Stepwise Redesign of a Minibinder against the NIL Domain-Containing Protein of Francisella tularensis

The target was the NIL domain-containing protein from Francisella tularensis.

Target sequence: CYHNTYPVVQLTFYGDKGKMPIIAEFSRQFNATASIIQANIETIQDQIVGLAICHITGERQDWENALRFLSNKDVNLKVLGYAT

Starting binder sequence: SVKIIVKALLKFLDILEENPEIPLIENVKKHPEIANHARAFLEEYGNKIRLRIKFMLTQIVEAGEPGHETPAYFTEEFIEEARKYFKEKLKQL

Predicted complex (target, then binder):
């Protein structure tokens, strides 16, 4: 593990339009920040299908808790790397 | 040609895998031509590139920019995914 670096993750999410604001939910529940680096979000009829690459920063325990939470949701999470 | 670009990117992925403790910026500085190859691939394929691969190439380009000092690392799994992506691309050329 690399000192003073924070995870960069891809989130794949799927849900009803306006019902699963996973990024907003994240900021309310965890003392950690998710910064969107890149995203590709589509709305098809009443459903949202999206991919977002996020840099998650904060105290180590806080971002570890955030990743654990996201892994337990109906959200595919993939760690791509670590960055400062 | 695109073949040359893809072969160079594959070779660079081997370098990253062989040097997992070395930040991306240091590897790009040791192999300065790679930023130009990454940029060329991005220009050739634009928005047709898988999001994760576009991210990787963008990070390589930024690591080659003057004044960039940010350490960054890719996971082994991500490097292997990118290798498979570029190998498949090479077969199509």
């Amino acid at each position: 593990c690399y000192h003073n670096t924070y995870p960069v993750v891809q989130l794949t999410f799927y849900g009803d339009k306006g019902k699963m604001p996973i990024i907003a939910e994240f900021s309310r529940q965890f003392n950690a920040t998710a910064s969107i680096i890149q995203a590709n979000i589509e709305t098809i009829q009443d459903q949202i299908v999206g991919l977002a690459i996020c840099h998650i920063t904060g105290e180590r325990q806080d971002w570890e808790n955030a990743l654990r939470f996201l892994s337990n949701k109906d959200v595919n999470l993939k760690v791509l790397g670590y960055a400062t | 040609s695109v073949k040359i670009i893809v072969k160079a990117l594959l070779k660079f992925l081997d370098i990253l895998e062989e040097n997992p403790e070395i930040p991306l910026i240091e590897n790009v500085k040791k192999h300065p031509e790679i930023a130009n190859h990454a940029r060329a691939f991005l220009e050739e394929y634009g928005n047709k590139i898988r999001l994760r691969i576009k991210f990787m190439l963008t990070q390589i380009v930024e690591a080659g920019e003057p004044g960039h000092e940010t350490p960054a690392y890719f996971t082994e799994e991500f490097i292997e995914e990118a290798r498979k992506y570029f190998k498949e691309k090479l077969k199509q050329l």

The structures and binding effects described here, however plausible, are computed predictions and not measurements.

1. The first candidate carried a single replacement in a binder loop, threonine 75 to tyrosine. It was predicted to weaken binding severely, and the parent was kept. In the parent, the Thr75 side chain hydrogen-bonded to the backbone of target Val79 and Leu80 and rested against both residues, while its own backbone paired with that of Leu80. No reliable position could be modelled for Tyr75, so its contacts are unknown. The much larger tyrosine may simply have been too bulky for a site that suited a small, polar side chain.

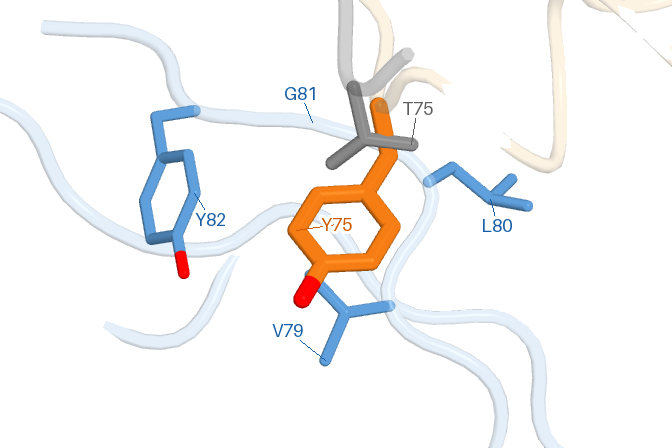
Close-up of threonine 75 to tyrosine, with the old side chain in gray, the new one in orange and target residues Val79, Leu80, Gly81 and Tyr82 in blue. Dashes in these pictures mark polar contacts in a single prediction; the text follows the consensus of the predictions, so the two can differ.

2. The second candidate combined three replacements: phenylalanine 55 to isoleucine in the fourth helix, and alanine 72 to leucine and tyrosine 73 to leucine in the first strand. Together they were computed to be highly unfavorable, and the parent stayed in place. Phe55 had lain against target Val8, Ile37, Gln38, Ile53 and Leu80. Ala72 had touched Ala83, and Tyr73 had covered Tyr2 and Thr5 while its backbone paired with Tyr82. None of the new side chains could be placed with confidence. Loss of the aromatic ring at position 55 is a possible cause, but the three changes could not be separated here.

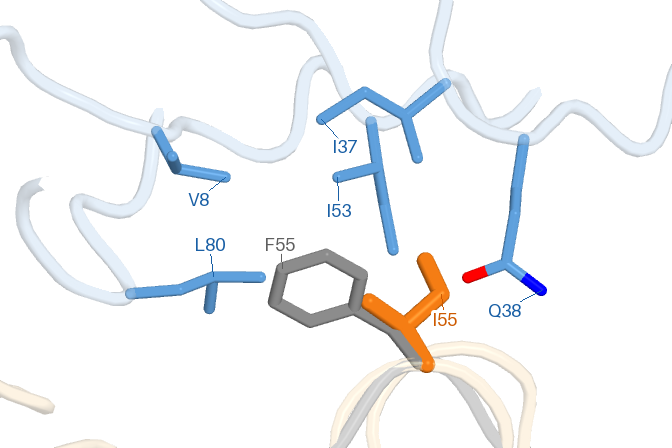
Close-up of phenylalanine 55 to isoleucine, laid onto the pose of the earlier design, with target residues Val8, Ile37, Gln38, Ile53 and Leu80.

3. In the third candidate, the replacement was proline 71 to glutamate, in a loop facing the end of the target chain. It was predicted to strengthen binding, and the candidate became the new parent. Pro71 had paired backbone to backbone with target Thr84 and rested against it. Glu71 kept the pairing, and its backbone made a further hydrogen bond to Thr84. Proline lacks the backbone N–H group that other residues have, so its removal may have eased hydrogen bonding at this point.

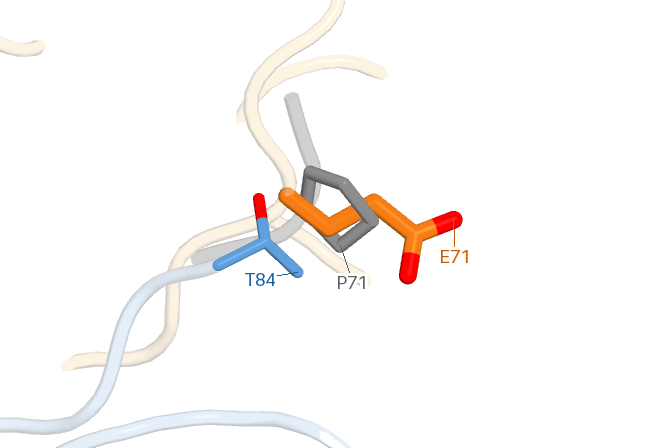
Close-up of proline 71 to glutamate beside target residue Thr84.

4. The fourth candidate returned to the same loop position with glutamate 71 to lysine. Binding was predicted to be about unchanged, and the parent with Glu71 was retained. Both of the backbone hydrogen bonds with Thr84 were present before and after the replacement. Reversing the charge therefore made little predicted difference, presumably because the backbone, not the side chain, supplied the contacts.

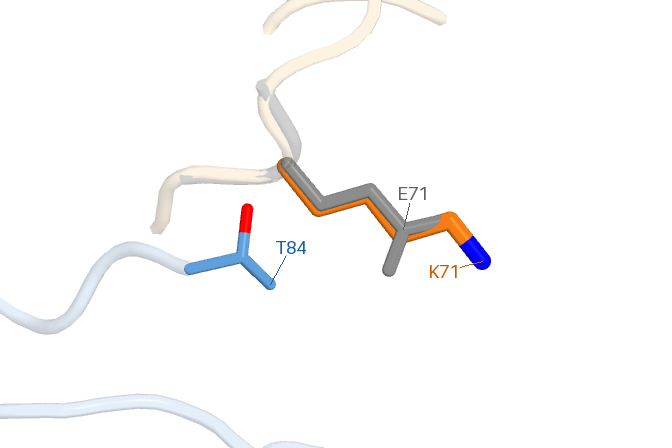
Close-up of glutamate 71 to lysine beside target residue Thr84.

5. The fifth candidate carried phenylalanine 78 to valine, in the fifth helix. The replacement was computed to be unfavorable, and the parent was not changed. Phe78 had packed against target Leu80, and Val78 still did so, but a hydrogen bond from binder Arg52 to target Gln10 was lost. The smaller valine probably covered less of the nonpolar surface around Leu80 than the phenylalanine ring had.

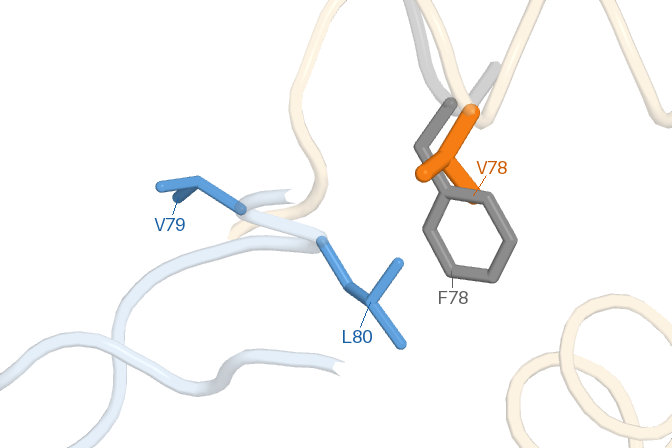
Close-up of phenylalanine 78 to valine, with target residues Val79 and Leu80.

6. The sixth candidate joined glutamate 21 to alanine, in a loop, with phenylalanine 55 to threonine in the fourth helix and phenylalanine 78 to histidine in the fifth. The set was predicted to weaken binding severely, leaving the parent as it was. Glu21 had no steady contact with the target, whereas Phe55 covered Val8, Ile37, Gln38, Ile53 and Leu80, and Phe78 also lay against Leu80. The new side chains had no dependable modelled positions. Putting two more polar residues where phenylalanines had met a largely nonpolar surface is a likely reason, though the share of each is unknown.

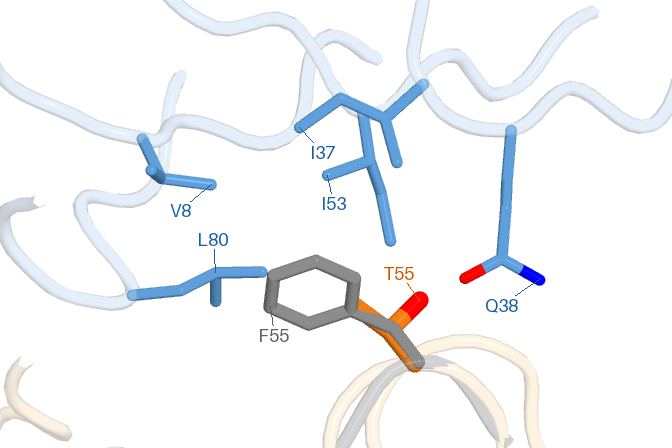
Close-up of phenylalanine 55 to threonine, laid onto the pose of the earlier design, with target residues Val8, Ile37, Gln38, Ile53 and Leu80.

7. In the seventh candidate, phenylalanine 74 to leucine was the only replacement, in the first strand. It was computed to be neutral, and the parent was carried on. Phe74 had made only slight contact with target Leu80 and Gly81, and Leu74 did the same. The Thr75 side chain gained a hydrogen bond to the backbone of Val79, without a clear predicted benefit. A side chain so lightly engaged probably had little to lose.

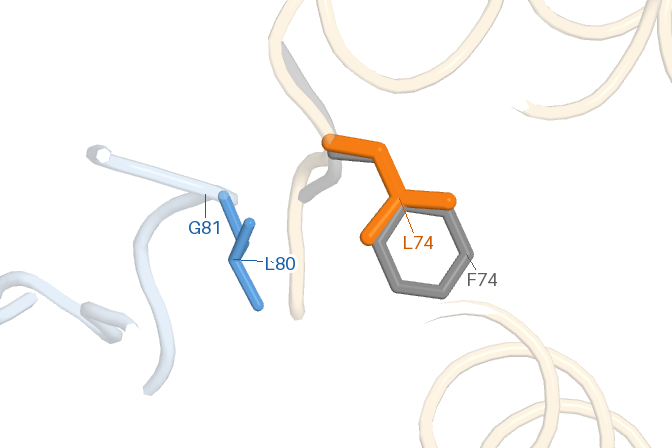
Close-up of phenylalanine 74 to leucine, with target residues Leu80 and Gly81.

8. The eighth candidate repeated phenylalanine 74 to leucine and added glutamate 71 to tyrosine in the loop and glutamate 77 to phenylalanine in the fifth helix. The combination was computed to be highly unfavorable, so the parent remained. Glu71 had held Thr84 through its backbone, and Glu77 had formed a salt bridge with target Lys78. No trustworthy placement was obtained for the new residues. Since Leu74 alone had been neutral, the fault more likely lay with Tyr71, Phe77 or the combination; phenylalanine cannot form the salt bridge that Glu77 had made.

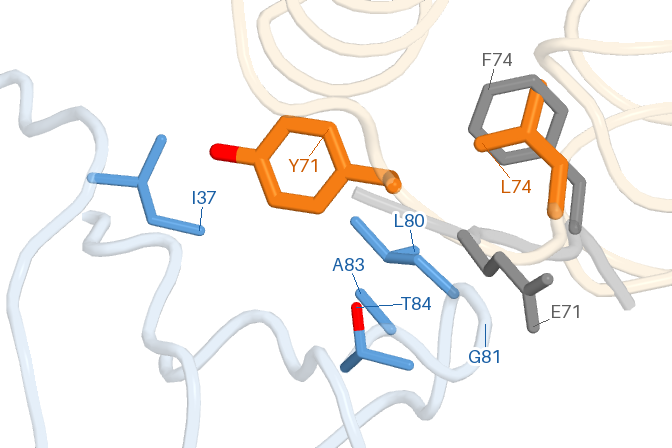
Close-up of glutamate 71 to tyrosine and phenylalanine 74 to leucine, laid onto the pose of the earlier design, with target residues Ile37, Leu80, Gly81, Ala83 and Thr84.

9. The ninth candidate tested tyrosine 73 to isoleucine in the first strand. Predicted binding stayed about the same, and the parent kept its tyrosine. Tyr73 had packed against target Tyr2 and Thr5, contacts that Ile73 did not keep. The backbone pairing with Tyr82 survived, which may explain why the loss of side-chain contact cost so little.

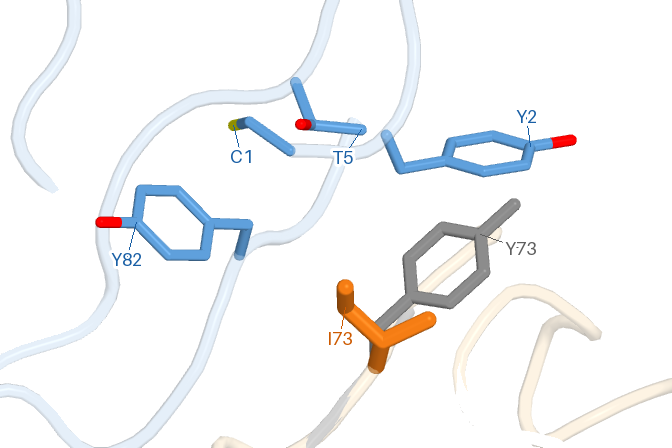
Close-up of tyrosine 73 to isoleucine, with target residues Cys1, Tyr2, Thr5 and Tyr82.

10. The tenth candidate carried alanine 72 to leucine, this time alone. It was predicted to strengthen binding and became the parent. Ala72 had touched target Ala83, and Leu72 met the same residue, while binder Glu71 newly packed against Thr84. The larger nonpolar side chain probably buried more surface beside Ala83. The result also suggests that Leu72 was not what spoiled the second candidate.

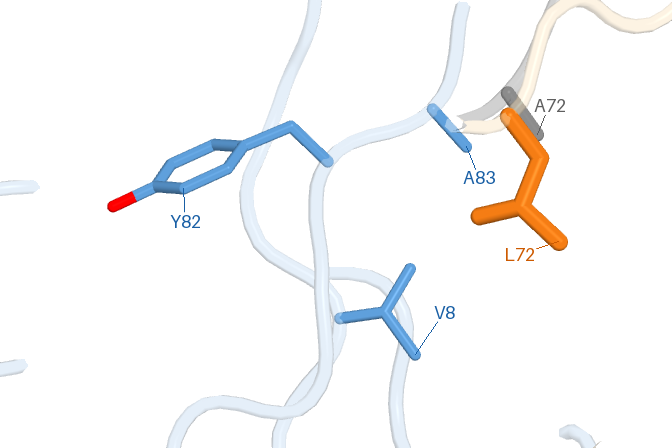
Close-up of alanine 72 to leucine, with target residues Val8, Tyr82 and Ala83.

11. The eleventh candidate brought together proline 20 to tyrosine in a loop, arginine 52 to glutamine in the fourth helix and leucine 72 to tryptophan in the first strand. As a group they were predicted to weaken binding, and the parent with Leu72 was kept. Tyr20 lost the backbone hydrogen bond to target Tyr2, and Gln52 kept contact with Gln10 but not with Lys78 or Leu80. Trp72 reached Val8 as well as Ala83, binder Leu51 gained contact with Gln38, and Tyr73 gained contact with Cys1 and a hydrogen bond to its backbone. These gains evidently did not make up for the losses, but no single replacement can be blamed.

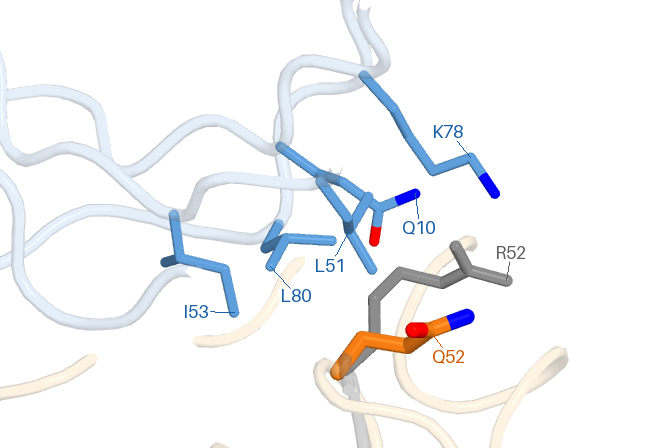
Close-up of arginine 52 to glutamine, with target residues Gln10, Leu51, Ile53, Lys78 and Leu80.

12. The twelfth candidate held one replacement in the fifth helix, glutamate 81 to aspartate. It was computed to be neutral, and the parent stayed. Glu81 had only grazed target Lys78, and the shorter Asp81 made no steady contact. The charge was the same, and so weak a contact probably contributed little.

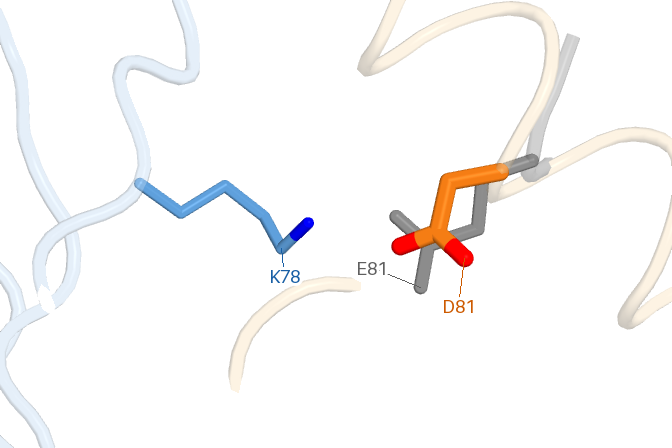
Close-up of glutamate 81 to aspartate near target residue Lys78.

13. In the thirteenth candidate, loop position 71 was changed again, from glutamate 71 to tryptophan. No clear change in binding was predicted, and Glu71 was retained. Trp71 kept both backbone hydrogen bonds with target Thr84 and also packed against it, as Glu71 had. As with lysine, the shared backbone contacts probably mattered more than the side chain.

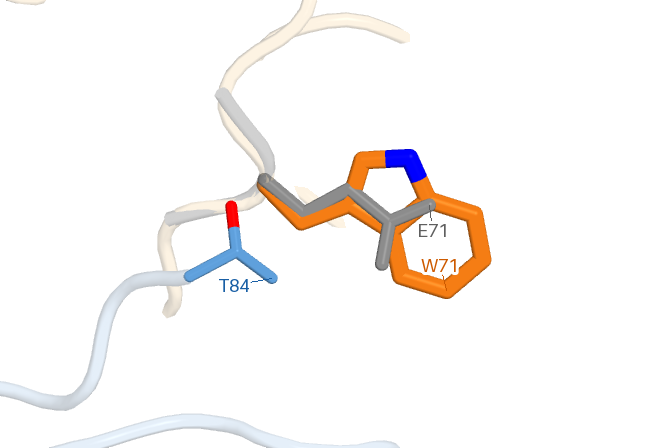
Close-up of glutamate 71 to tryptophan beside target residue Thr84.

14. The fourteenth candidate exchanged one nonpolar loop residue for another, isoleucine 22 to leucine. Binding was again predicted to be about the same, and the parent was unchanged. Neither side chain had steady contact with the target, which fits the lack of effect.

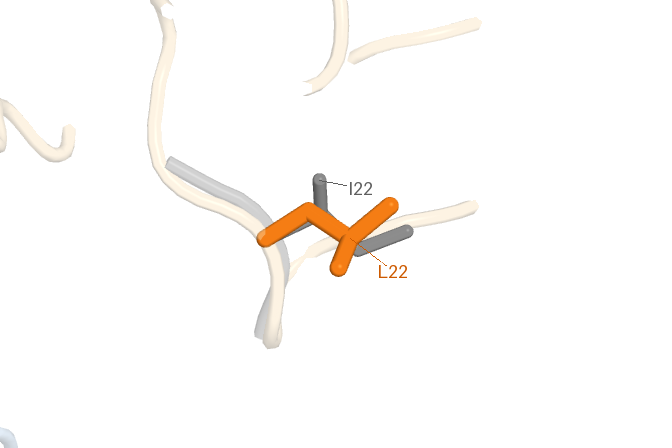
Close-up of isoleucine 22 to leucine, where no target residue is near enough to be drawn.

15. The fifteenth candidate combined lysine 48 to glutamine and arginine 50 to methionine, both in a loop, with phenylalanine 55 to tyrosine in the fourth helix. Together they were computed to be favorable, and the candidate became the parent. Positions 48 and 50 had no steady target contact before or after. Tyr55 kept every packing contact of Phe55, with Val8, Ile37, Gln38, Ile53 and Leu80, and binder Leu51 gained contact with Gln38. Tyrosine preserves the aromatic ring, but the contacts do not show which replacement brought the predicted gain.

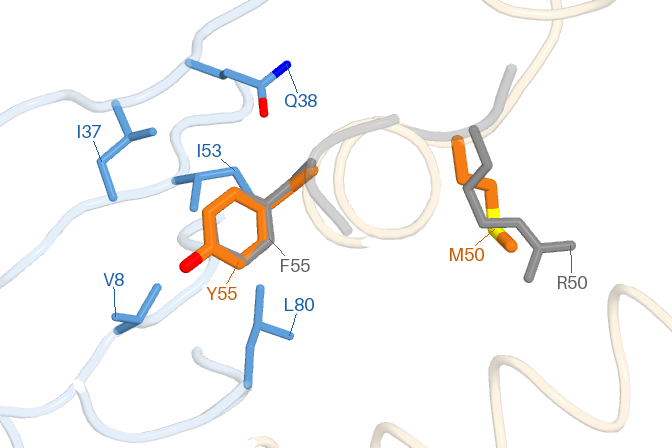
Close-up of phenylalanine 55 to tyrosine and arginine 50 to methionine, with target residues Val8, Ile37, Gln38, Ile53 and Leu80.

16. The sixteenth candidate carried glutamate 81 to leucine in the fifth helix. It was predicted to leave binding about unchanged, and the parent was kept. The slight contact of Glu81 with target Lys78 disappeared. Even without the negative charge there was no clear predicted cost, in keeping with a marginal role for this position.

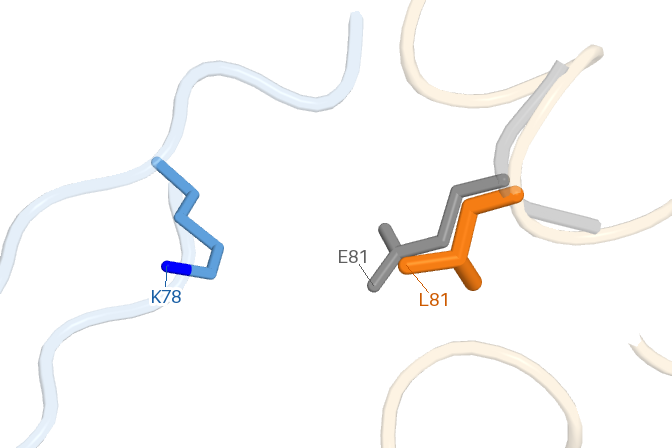
Close-up of glutamate 81 to leucine near target residue Lys78.

17. The seventeenth candidate tested arginine 52 to isoleucine in the fourth helix. The replacement was predicted to weaken binding, and Arg52 stayed in the parent. Arg52 had packed against target Gln10, Lys78 and Leu80, despite the like charge of Lys78. Ile52 kept Gln10 and Leu80 but lost Lys78. Thr75 gained a side-chain hydrogen bond to the backbone of Leu80, and Glu81 a salt bridge with Lys78, yet neither rescued the prediction. The shorter isoleucine probably could not match the reach of arginine.

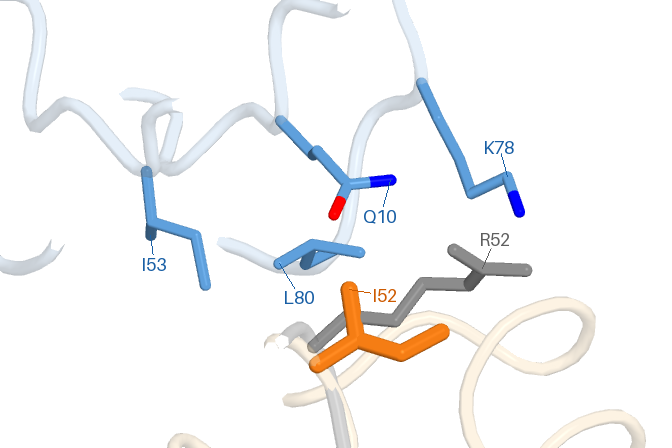
Close-up of arginine 52 to isoleucine, with target residues Gln10, Ile53, Lys78 and Leu80.

18. In the eighteenth candidate the same residue was made aromatic, arginine 52 to tryptophan. This too was computed to be unfavorable, and the parent was retained. Trp52 made only slight contact with target Gln10 and Ile53, in place of the packing on Gln10, Lys78 and Leu80. Glu81 again formed a salt bridge with Lys78 and also packed against it. Size alone evidently did not replace a long, flexible, polar-ended side chain here.

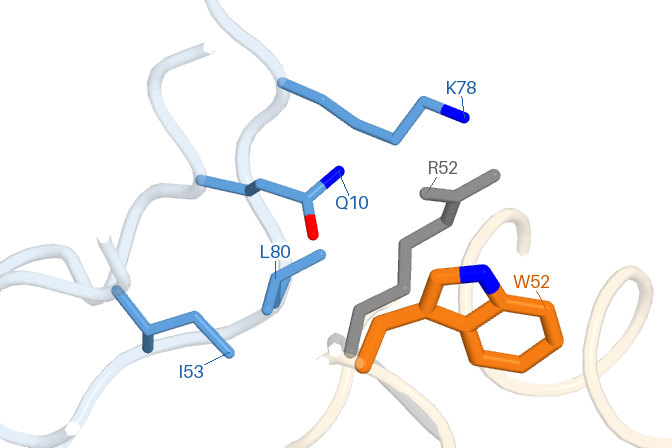
Close-up of arginine 52 to tryptophan, with target residues Gln10, Ile53, Lys78 and Leu80.

19. The nineteenth candidate carried leucine 51 to isoleucine, also in the fourth helix. It was computed to be neutral, and the parent kept Leu51. Ile51 held the contacts with target Gln38, Ala39, Leu51 and Ile53 and added Asn40. Arg52 gained a hydrogen bond to Gln10, while the backbone hydrogen bond from Pro20 to Tyr2 was lost. The two side chains are alike in size and polarity, which probably accounts for the small effect.

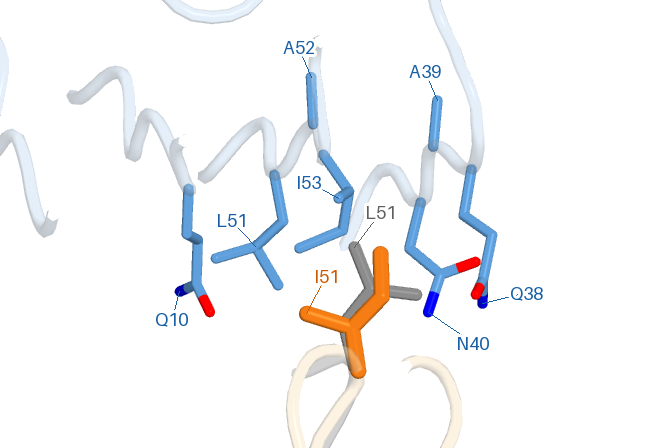
Close-up of leucine 51 to isoleucine, with target residues Gln10, Gln38, Ala39, Asn40, Leu51, Ala52 and Ile53.

The best design overall was the fifteenth candidate, which was predicted to bind far more strongly than the starting design. It differed from the start by Gln48, Met50, Tyr55, Glu71 and Leu72.

Final binder sequence: SVKIIVKALLKFLDILEENPEIPLIENVKKHPEIANHARAFLEEYGNQIMLRIKYMLTQIVEAGEPGHETELYFTEEFIEEARKYFKEKLKQL

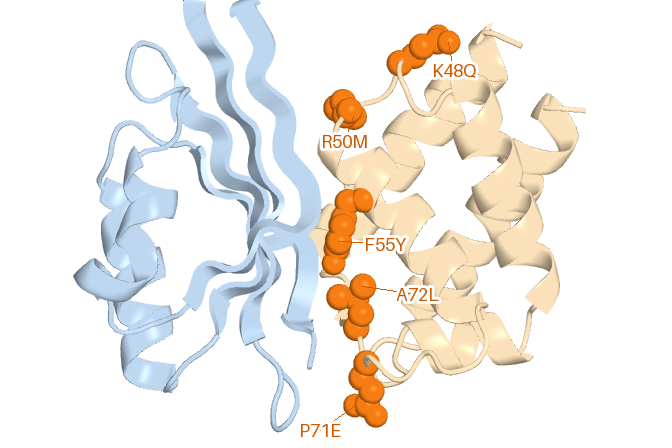
The whole final complex, with the target in pale blue, the binder in pale orange and the side chains that differ from the start shown as orange spheres.

What this target wants from a binder

The predictions favored a binder that covered the nonpolar patch of target Val8, Ile37, Ile53 and Leu80 and also paired with the backbone of Leu80, Tyr82 and Thr84. At position 55 they favored an aromatic side chain: tyrosine appeared in a favorable set, while isoleucine and threonine appeared only in sets that failed badly, so the preference is likely but not isolated. Phenylalanine was favored at 78, where valine alone was unfavorable. Position 51 accepted either leucine or isoleucine.

Arginine was the clearest choice at 52. Isoleucine and tryptophan each weakened predicted binding on their own, and glutamine did so within a set, even though arginine lay near the like-charged Lys78. Threonine should be kept at 75, since tyrosine there was strongly unfavorable. Leucine was favored over alanine at 72, whereas tryptophan there was seen only in an unfavorable set.

At 71, the predictions favored leaving proline out. Glutamate, lysine and tryptophan performed about equally, while tyrosine was tried only in a failed combination. At 73, the backbone pairing appeared to matter more than the side chain, since isoleucine alone matched tyrosine. Positions 22, 74 and 81 tolerated the single replacements tried and offered little to gain.

Two cautions remain uncertain because the changes came in groups: keeping Glu77, which can pair with Lys78, and keeping Pro20, whose backbone bonded to Tyr2. Above all, the predictions advise against trading the aromatic residues on the nonpolar patch for small or polar ones, and against crowding the site of Thr75.